User: The target is a heme haloperoxidase family profile domain-containing protein from Peronosporaceae, possibly just one domain of it. Where does this 64-residue minibinder sit on it?

Target: MVSFTRSLAAAGIAMAVTSSSTLALEEGDYFRPASSVTSGIYGTTAAYRRSPCPALNTLANHGYLPRNGQNITHDMLSTALENVYNIGSGVAAILVSQVPDTINLDYLGIHNKIEHDASLAHTDAYYGYDPMKANETLAEDLFSRAGSDGLLTNKIVAATRKDRGKTCNAENPECQYGVKAQTLAFLEASVLLMALGTGDTISVEHARSFIMDEKFPADYEAPKSTVGVVELLARAATLKAESLV

Starting binder: MTDEDAIEFLKLLLEYDPDPEDVDDFLDDIGYFMSGGKLETYEDRKAFGRKMFREALEELERRR

Predicted structure:
Amino acid sequence: MVSFTRSLAAAGIAMAVTSSSTLALEEGDYFRPASSVTSGIYGTTAAYRRSPCPALNTLANHGYLPRNGQNITHDMLSTALENVYNIGSGVAAILVSQVPDTINLDYLGIHNKIEHDASLAHTDAYYGYDPMKANETLAEDLFSRAGSDGLLTNKIVAATRKDRGKTCNAENPECQYGVKAQTLAFLEASVLLMALGTGDTISVEHARSFIMDEKFPADYEAPKSTVGVVELLARAATLKAESLV
Amino acid sequence: MTDEDAIEFLKLLLEYDPDPEDVDDFLDDIGYFMSGGKLETYEDRKAFGRKMFREALEELERRR
């Protein structure tokens, strides 16, 4: 078998090429770092930084933001929000104005800045858990509230936030869920339904993918209409009005 | 949520006379968020929040 020498040379070249091309994650590829090397605690030295926001963590896990969650500029953040979630430039500008020019994702874990008590699926800061980690019990409680259609609606999300507030006030001696935290919660619910969902609802399957796995559902589609300032404010007003009943 | 429903809620929010303290605090919070924290006083933030909701109402009415 004289072909052995030629086969080894061809295999060597092919192996070098395939080794070089198969070691890199591409933009869009899902990779969630192990919890042992990841943290959302502000000031962490972990190699991978994450946030209490499942939507931003999903972007990092798919490479639309730096996968390590570090050195994220306003331009990077605005571009990812606009291109991946179809969030309008006005809303993106407002969101990035809340943070320094360059951040690591753990910045968002500062208590009572963007992170707040009585979250839908994250435990209150008082209990000392990492802000990036969704609580499975709270998440499953949220998902269980969907009707037979498997959909989380504006009213279901609002009712769940009300229940989280009651539990926070009753059980957490350091509970801070006043008007400011509630306003953030209304804006967060708006983004959940409009950017991650279909406008008025999000399926439990999609909500679980974002909240628990921090992964785009296979059939995810960005909203067909840009999520603009008018749409955001209209929904915040509706949620406020519904909270008074 | 329909645009008509949103118009009704925005009118309720903006045209309610005189404001409960809760609605004023909500307008202040919206003004804080929408200005990127750059407005220093409660009255300026509240006025900005009200302006933002008024502009949203005007745009929705234009789309009808």
């Amino acid at each position: 078998m004289v072909s052995f020498t030629r086969s080894l040379a061809a295999a060597g070249i092919a192996m070098a090429v395939t080794s070089s091309s198969t070691l890199a994650l591409e933009e869009g590829d899902y990779f969630r770092p192990a919890s042992s090397v990841t943290s959302g605690i502000y000031g962490t030295t972990a190699a991978y930084r994450r946030s209490p926001c499942p939507a931003l963590n999903t972007l990092a896990n798919h490479g639309y933001l730096p996968r390590n969650g570090q050195n994220i500029t306003h331009d990077m953040l605005s571009t990812a929000l606009e291109n991946v979630y179809n969030i309008g430039s006005g809303v993106a500008a407002i969101l990035v104005s809340q943070v320094p020019d360059t951040i690591n994702l753990d910045y968002l874990g500062i208590h009572n800045k963007i992170e707040h008590d009585a979250s839908l699926a994250h435990t209150d800061a008082y209990y000392g858990y990492d802000p990036m980690k969704a609580n499975e019990t709270l998440a499953e409680d949220l998902f269980s509230r969907a009707g037979s259609d498997g959909l989380l609606t504006n009213k279901i999300v609002a009712a769940t936030r009300k229940d989280r507030g009651k539990t926070c006030n009753a059980e957490n001696p350091e509970c801070q869920y006043g008007v400011k935290a509630q306003t953030l919660a209304f804006l967060e619910a708006s983004v959940l339904l409009m950017a991650l969902g279909t406008g008025d609802t999000i399926s439990v399957e999609h909500a679980r993918s974002f909240i628990m796995d921090e992964k785009f559902p296979a059939d995810y589609e960005a909203p067909k209409s840009t999520v603009g300032v008018v749409e955001l404010l209209a929904r915040a007003a509706t949620l406020k009005a519904e909270s008074l009943v | 949520m329909t645009d008509e429903d949103a118009i009704e809620f925005l009118k309720l929010l903006l045209e309610y006379d005189p404001d409960p303290e809760d609605v004023d605090d909500f307008l202040d919070d919206i003004g804080y968020f929408m200005s990127g924290g750059k407005l220093e006083t409660y009255e300026d933030r509240k006025a900005f929040g009200r302006k933002m909701f008024r502009e949203a109402l005007e745009e929705l009415e234009r789309r009808r």

Expert: Its three helices lie against a mostly helical site. The target offers nonpolar side chains such as Phe186, Leu187, Val230 and Leu233, while its Lys240 and Glu231 form salt bridges with binder Asp22 and Arg63. Throughout, residues numbered up to 64 are the binder's, and higher ones the target's. All structures and binding outcomes here are computational estimates, and none has been measured.

User: Call the best design so far the template. Classify the variant with aspartate in place of Phe9, isoleucine in place of Phe33 and lysine in place of Met52 as affinity-enhancing, affinity-reducing or neutral.

Expert: Affinity-enhancing, by prediction, so it becomes the template. Asp9 keeps the contact with target Thr238, adds a hydrogen bond to it and reaches Ala241. Ile33 retains Leu187 but trades packing against Gln98 and Leu184 for a backbone hydrogen bond to Gln98. Residue 52 only grazes Leu233 either way. No single change can take the credit.

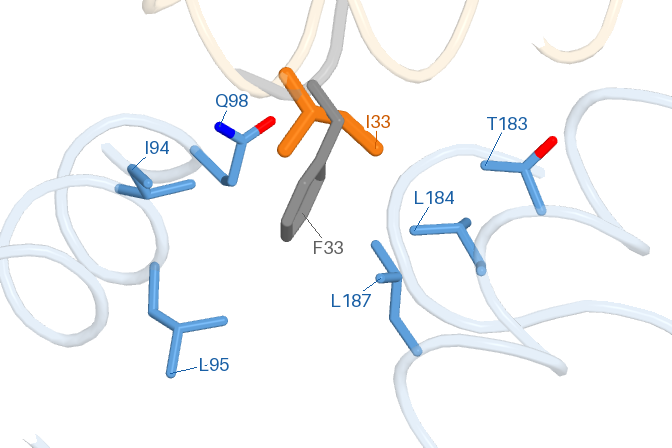
Isoleucine in place of Phe33, with the old side chain gray, the new one orange, and target residues including Gln98, Leu184 and Leu187 blue. Here and below, any dashes link polar atoms that lie close in one sampled model; the text goes by what most predictions agree on, which may be fewer bonds.

User: With tyrosine in place of Leu12, does the variant bind more tightly than the template?

Expert: Yes, more tightly, as modelled, and the change is carried forward. Leu12 has no stable target contact, whereas tyrosine rests on Ala241, probably because its longer ring spans the gap. Binder Leu13 also gains Lys240 and Ala241, although Leu10 loses Ala234 and Phe26 loses Ala236.

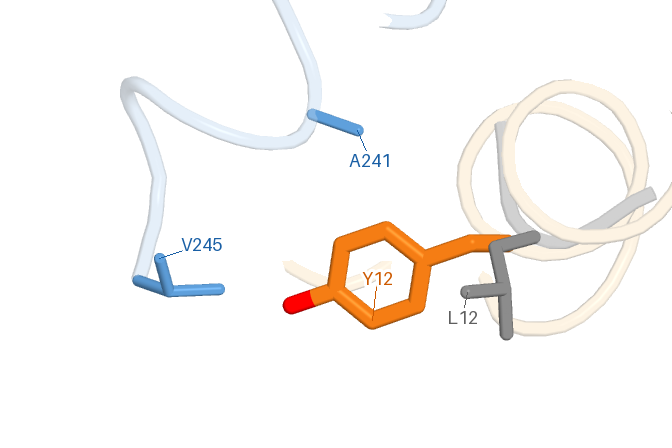
Tyrosine in place of Leu12, near target Ala241 and Val245.

User: Is binding preserved, improved or reduced with phenylalanine in place of Asp17 and glutamate in place of Asp29?

Expert: Improved, in the prediction, making this the template. Asp17 has no lasting partner, but Phe17 lies against target Lys240 and Leu244. Glu29 still meets Lys180 and Thr183, without aspartate's hydrogen bonds or its Val179 contact. Binder Tyr12 and Pro18 gain Leu244 and Leu10 regains Ala234, while Asp9 and Leu13 lose Ala241 and Phe53 loses Ala237. Covering Leu244 plausibly helps, though neither change is isolated.

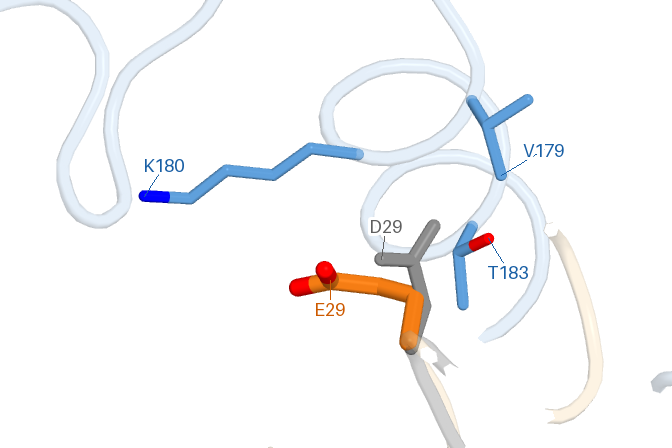
Glutamate in place of Asp29, beside target Val179, Lys180 and Thr183.

User: What is your best estimate for phenylalanine in place of Leu13 with alanine in place of Phe26: does it strengthen, weaken or preserve binding?

Expert: Weakens it greatly, by this estimate, so the template stays. Phe26 sits against target Thr183, Phe186 and Lys240, whereas alanine only brushes Val179 and Thr183. Phe13 keeps Ala237 and adds Lys240. The binder shifts, with Asp22 reaching Val179, Leu10 leaving Ala237, and Tyr12 leaving Ala241 and Leu244. A cavity at 26 or crowding at 13 could be responsible.

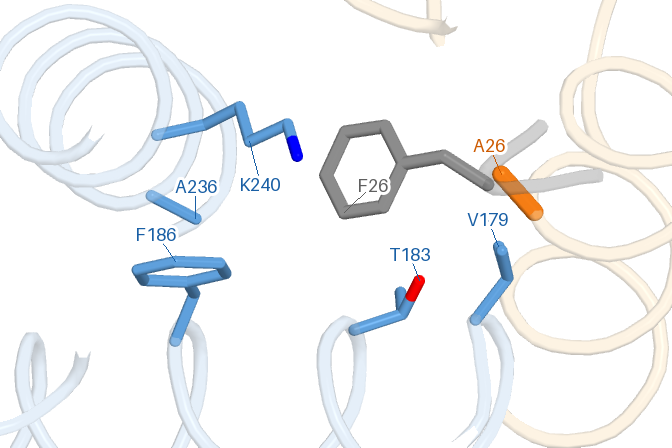
Alanine in place of Phe26, near target Thr183, Phe186 and Lys240.

User: Is the variant with glutamine in place of Ile30 and asparagine in place of Phe53 predicted to be the better binder?

Expert: No, predicted far worse. In the template, Ile30 contacts target Thr183 and Leu187, and Phe53 contacts Leu233. The variant has no reliable placement, so its contacts are unknown. Polar amides probably suit this greasy surface poorly, and may also loosen the binder's core.

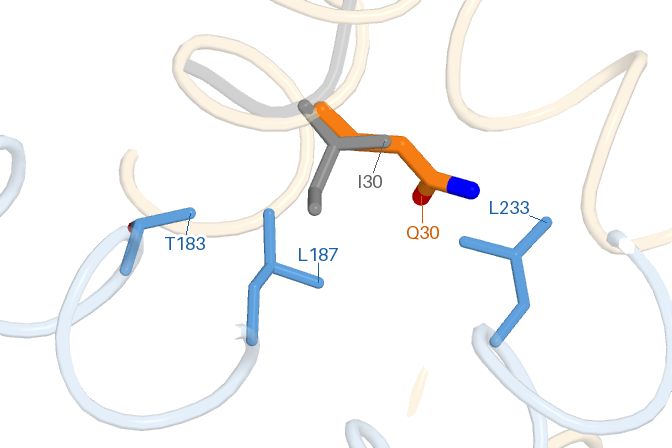
Glutamine in place of Ile30, overlaid on the template's pose near target Thr183, Leu187 and Leu233.

User: How would you classify the effect on affinity of alanine in place of Asp9, phenylalanine in place of Tyr12 and valine in place of Met34?

Expert: Neutral, as computed, so the template is unchanged. Ala9 touches target Thr238 without the hydrogen bond. Phe12 covers Ala241 and Leu244 as tyrosine does, suggesting the hydroxyl is dispensable. Val34 keeps Ile94, but both it and binder Ala56 lose Leu233.

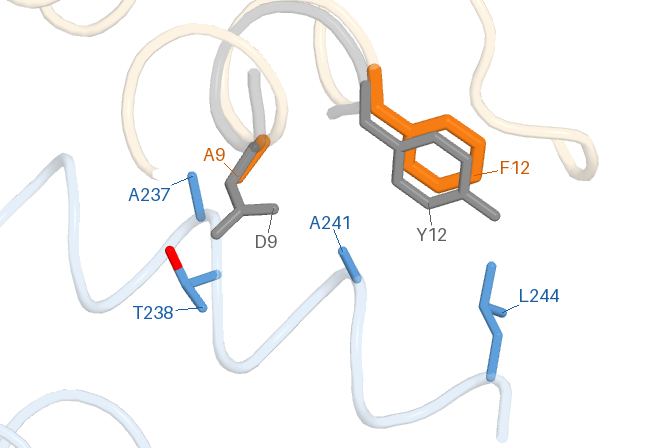
Phenylalanine in place of Tyr12 and alanine in place of Asp9, near target Thr238, Ala241 and Leu244.

User: Does a variant with phenylalanine in place of Glu29, glutamine in place of Lys52 and tyrosine in place of Arg63 bind more tightly than the template?

Expert: No, it is expected to bind far less tightly, and its position on the target is uncertain. The template's Glu29 lies against target Lys180 and Thr183, Lys52 skims Leu233, and Arg63 pairs with Glu231. Tyrosine cannot form that salt bridge, and a ring at 29 may fit badly, but these effects cannot be separated.

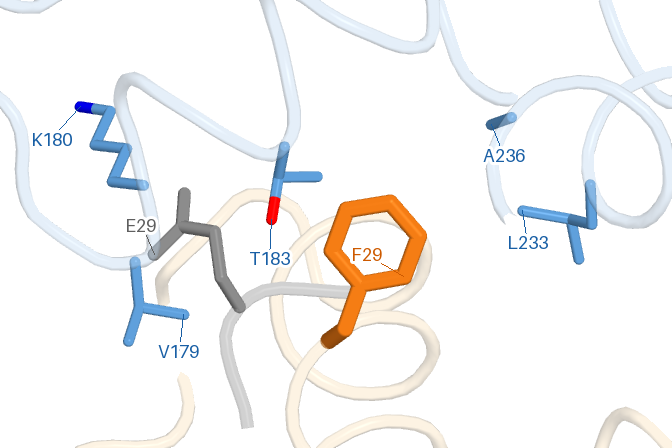
Phenylalanine in place of Glu29, near target Val179, Lys180 and Thr183.

User: Is binding preserved, improved or reduced with aspartate in place of Met1, glutamate in place of Asp22 and leucine in place of Gly36?

Expert: Sharply reduced, by prediction. Met1 lies on target Ala234, Arg235 and Thr238 with a backbone hydrogen bond to Asp200, Asp22 pairs with Lys240, and Gly36 grazes Ser97 and Gln98. None of their replacements holds a consistent contact. The binder moves, and Ile33 loses its hydrogen bond to Gln98. Keeping the negative charge at 22 does not preserve the salt bridge in this combination.

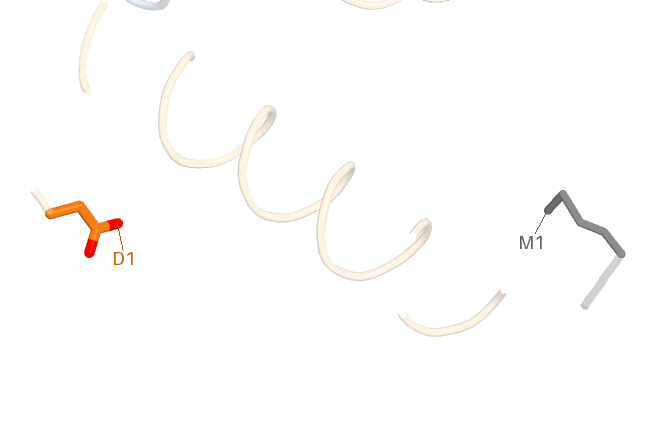
Aspartate in place of Met1, with the old binder overlaid on the new pose.

User: Could you estimate the effect on binding of glutamate in place of Asp9, leucine in place of Glu29 and valine in place of Met34?

Expert: It weakens greatly, by this estimate. Glu9 loses aspartate's hold on target Thr238, Leu29 keeps Lys180 and Thr183, and Val34 keeps Ile94 but not Leu233. Binder Tyr12 also loses Leu244. Valine appears in the earlier neutral variant, so suspicion falls on 9, 29 or the combination. An acid at 29 may suit the nearby positive Lys180.

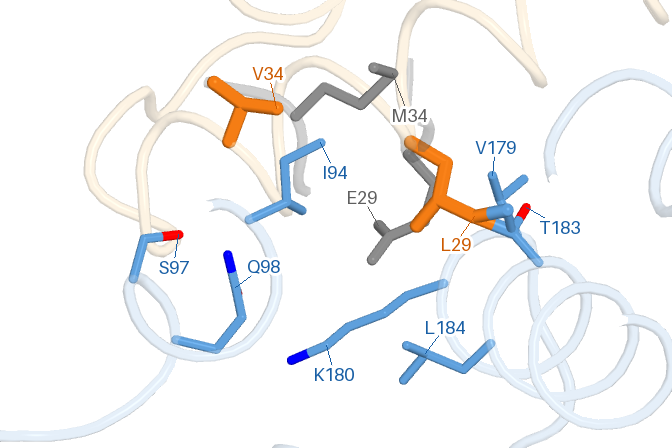
Leucine in place of Glu29 and valine in place of Met34, near target Ile94, Lys180 and Thr183.

User: Is the variant with methionine in place of Phe17 and glutamate in place of Phe53 predicted to bind better?

Expert: No, predicted much worse, with no dependable bound arrangement. It removes the ring lying on target Lys240 and Leu244 and the ring on Leu233. Methionine is still nonpolar, so burying a charge at 53 seems the likelier problem, though that is an inference.

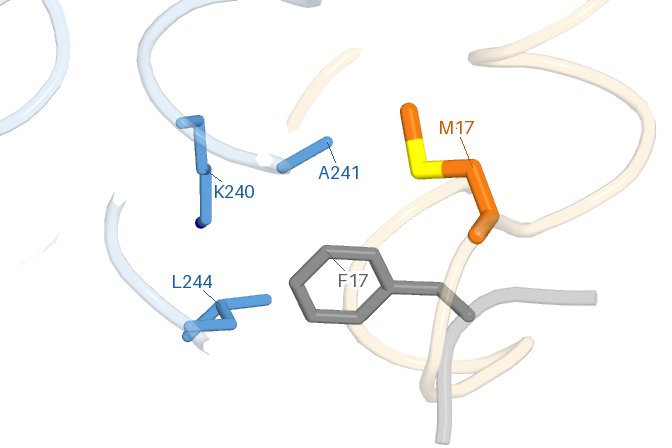
Methionine in place of Phe17, beside target Lys240, Ala241 and Leu244.

User: Classify alanine in place of Leu10 with leucine in place of Glu59 as affinity-enhancing, affinity-reducing or neutral.

Expert: Strongly affinity-reducing, as modelled. The template's Leu10 covers target Ala234 and Ala237, and Glu59 leans on Val230. The variant cannot be placed with confidence. Alanine may be too short to reach those small target residues, but the change at 59 could contribute too.

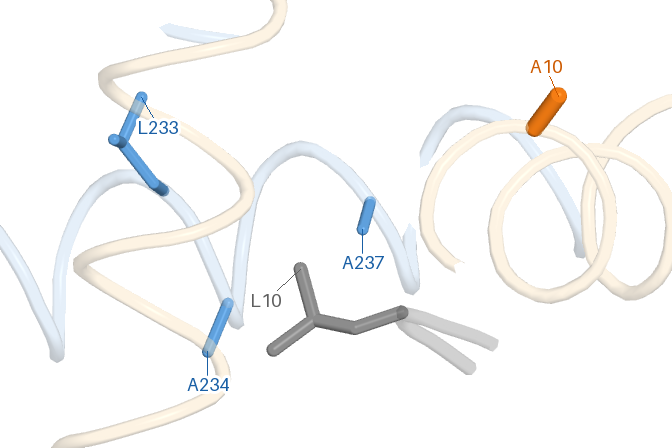
Alanine in place of Leu10, overlaid on the template's pose near target Leu233, Ala234 and Ala237.

User: With aspartate in place of Pro18 and glutamine in place of Leu60, is binding tighter than the template's?

Expert: No, far less tight in the prediction, and no trustworthy pose emerges. Pro18 touches target Leu244 in the template, and Leu60 touches Val230. Both changes put polar groups at nonpolar contacts, which is probably unfavorable, and losing proline may also slacken the loop.

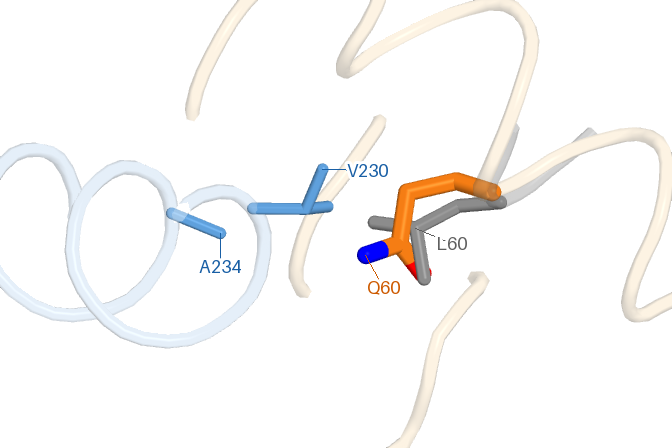
Glutamine in place of Leu60, near target Val230 and Ala234.

User: Is binding preserved, improved or reduced with only asparagine in place of Tyr12?

Expert: Greatly reduced, as computed. Asparagine gives up tyrosine's contacts with target Ala241 and Leu244. Binder Phe17 and Pro18 also lose Leu244, and Leu10 loses Ala234. New contacts from Asp9 to Ala237 and from Tyr16 to Lys240 and Ala241 do not compensate. Taken with leucine and phenylalanine at 12, this suggests that an aromatic ring supplies the necessary reach and supports its neighbors.

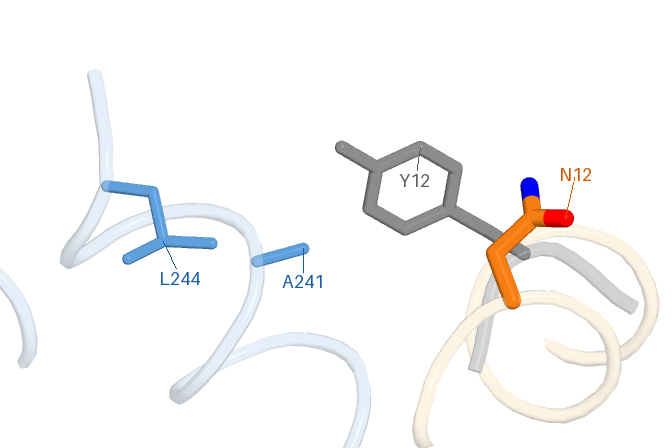
Asparagine in place of Tyr12, near target Ala241 and Leu244.

User: By your estimate, does alanine in place of Asp9 alone strengthen, weaken or preserve binding?

Expert: Preserves it, by this estimate, and the template keeps Asp9. Alanine loses the hydrogen bond to target Thr238 but still touches that residue and adds Ala237. The bond appears to be unnecessary, or else offset by the new packing.

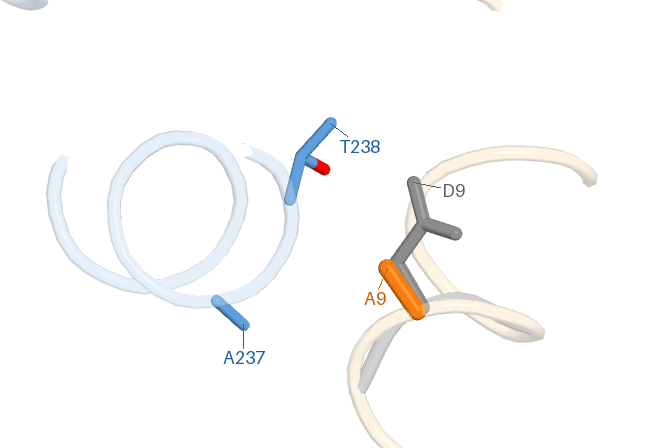
Alanine in place of Asp9, beside target Ala237 and Thr238.

User: Is the variant with tryptophan in place of both Asp25 and Ala56 predicted to be the better binder?

Expert: No, predicted far worse, without a convincing pose. In the template, Asp25 meets target Val179, and little Ala56 fits against Val230 and Leu233. Tryptophan at either position could hold the helices away from the target.

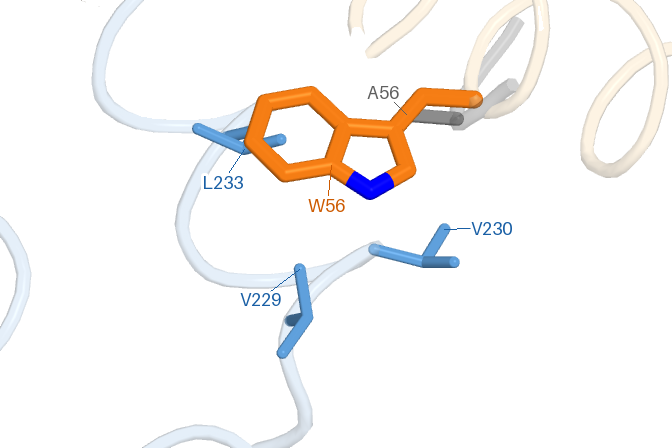
Tryptophan in place of Ala56, overlaid on the template's pose near target Val229, Val230 and Leu233.

User: How would you classify tyrosine in place of Asp9, leucine in place of Asp25 and glycine in place of Arg63?

Expert: Strongly affinity-reducing, by prediction. The original residues engage target Thr238, Val179 and Glu231 respectively, but the variant's placement is too uncertain for its contacts to explain the result. Glycine cannot make the salt bridge and tends to destabilize helices, while added bulk at 9 or lost charge at 25 may also matter.

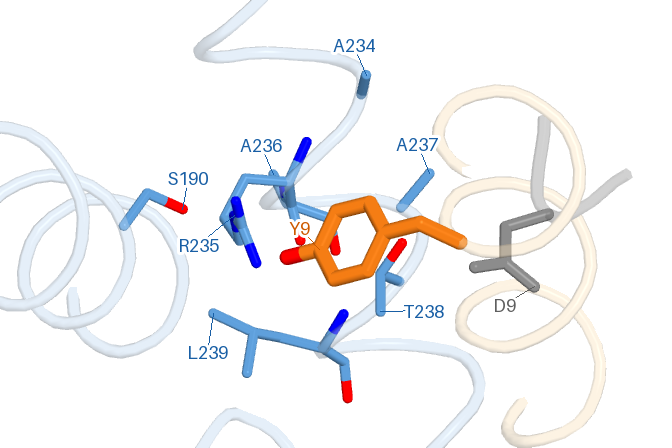
Tyrosine in place of Asp9, overlaid on the template's pose near target Ala234, Ala237 and Thr238.

User: Which design comes out best overall?

Expert: The third variant, which is predicted to bind far better than the start. It carries Asp9, Tyr12, Phe17, Glu29, Ile33 and Lys52.

Final binder: MTDEDAIEDLKYLLEYFPDPEDVDDFLDEIGYIMSGGKLETYEDRKAFGRKKFREALEELERRR

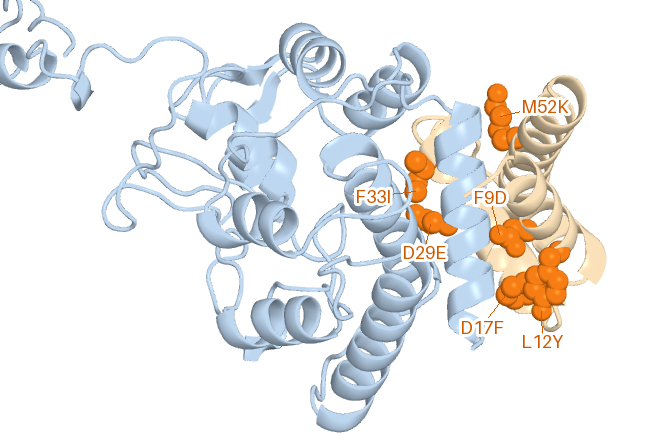
The whole final complex, with the target pale blue, the binder pale orange, and side chains that differ from the start as orange spheres.

User: What does this target want from a binder?

Expert: The predictions favor broad nonpolar coverage of its helices. The clearest case is an aromatic ring at binder position 12, over target Ala241 and Leu244, with Phe17 and Pro18 alongside. Grouped changes suggest, less directly, keeping sizable hydrophobic side chains at 1 and 10 near Ala234, at 26 and 30 against Phe186 and Leu187, and at 53 and 60 against Leu233 and Val230. They also point to leucine at 13 and a small residue at 56.

Around that patch, the predictions favor Asp22 opposite target Lys240, Arg63 opposite Glu231, and possibly an acid at 29 near Lys180. Position 9 accepts aspartate or alanine. The changes to avoid, on these estimates, are making the hydrophobic contacts polar, trimming large anchors to alanine, crowding close-fitting positions and giving up the salt bridges.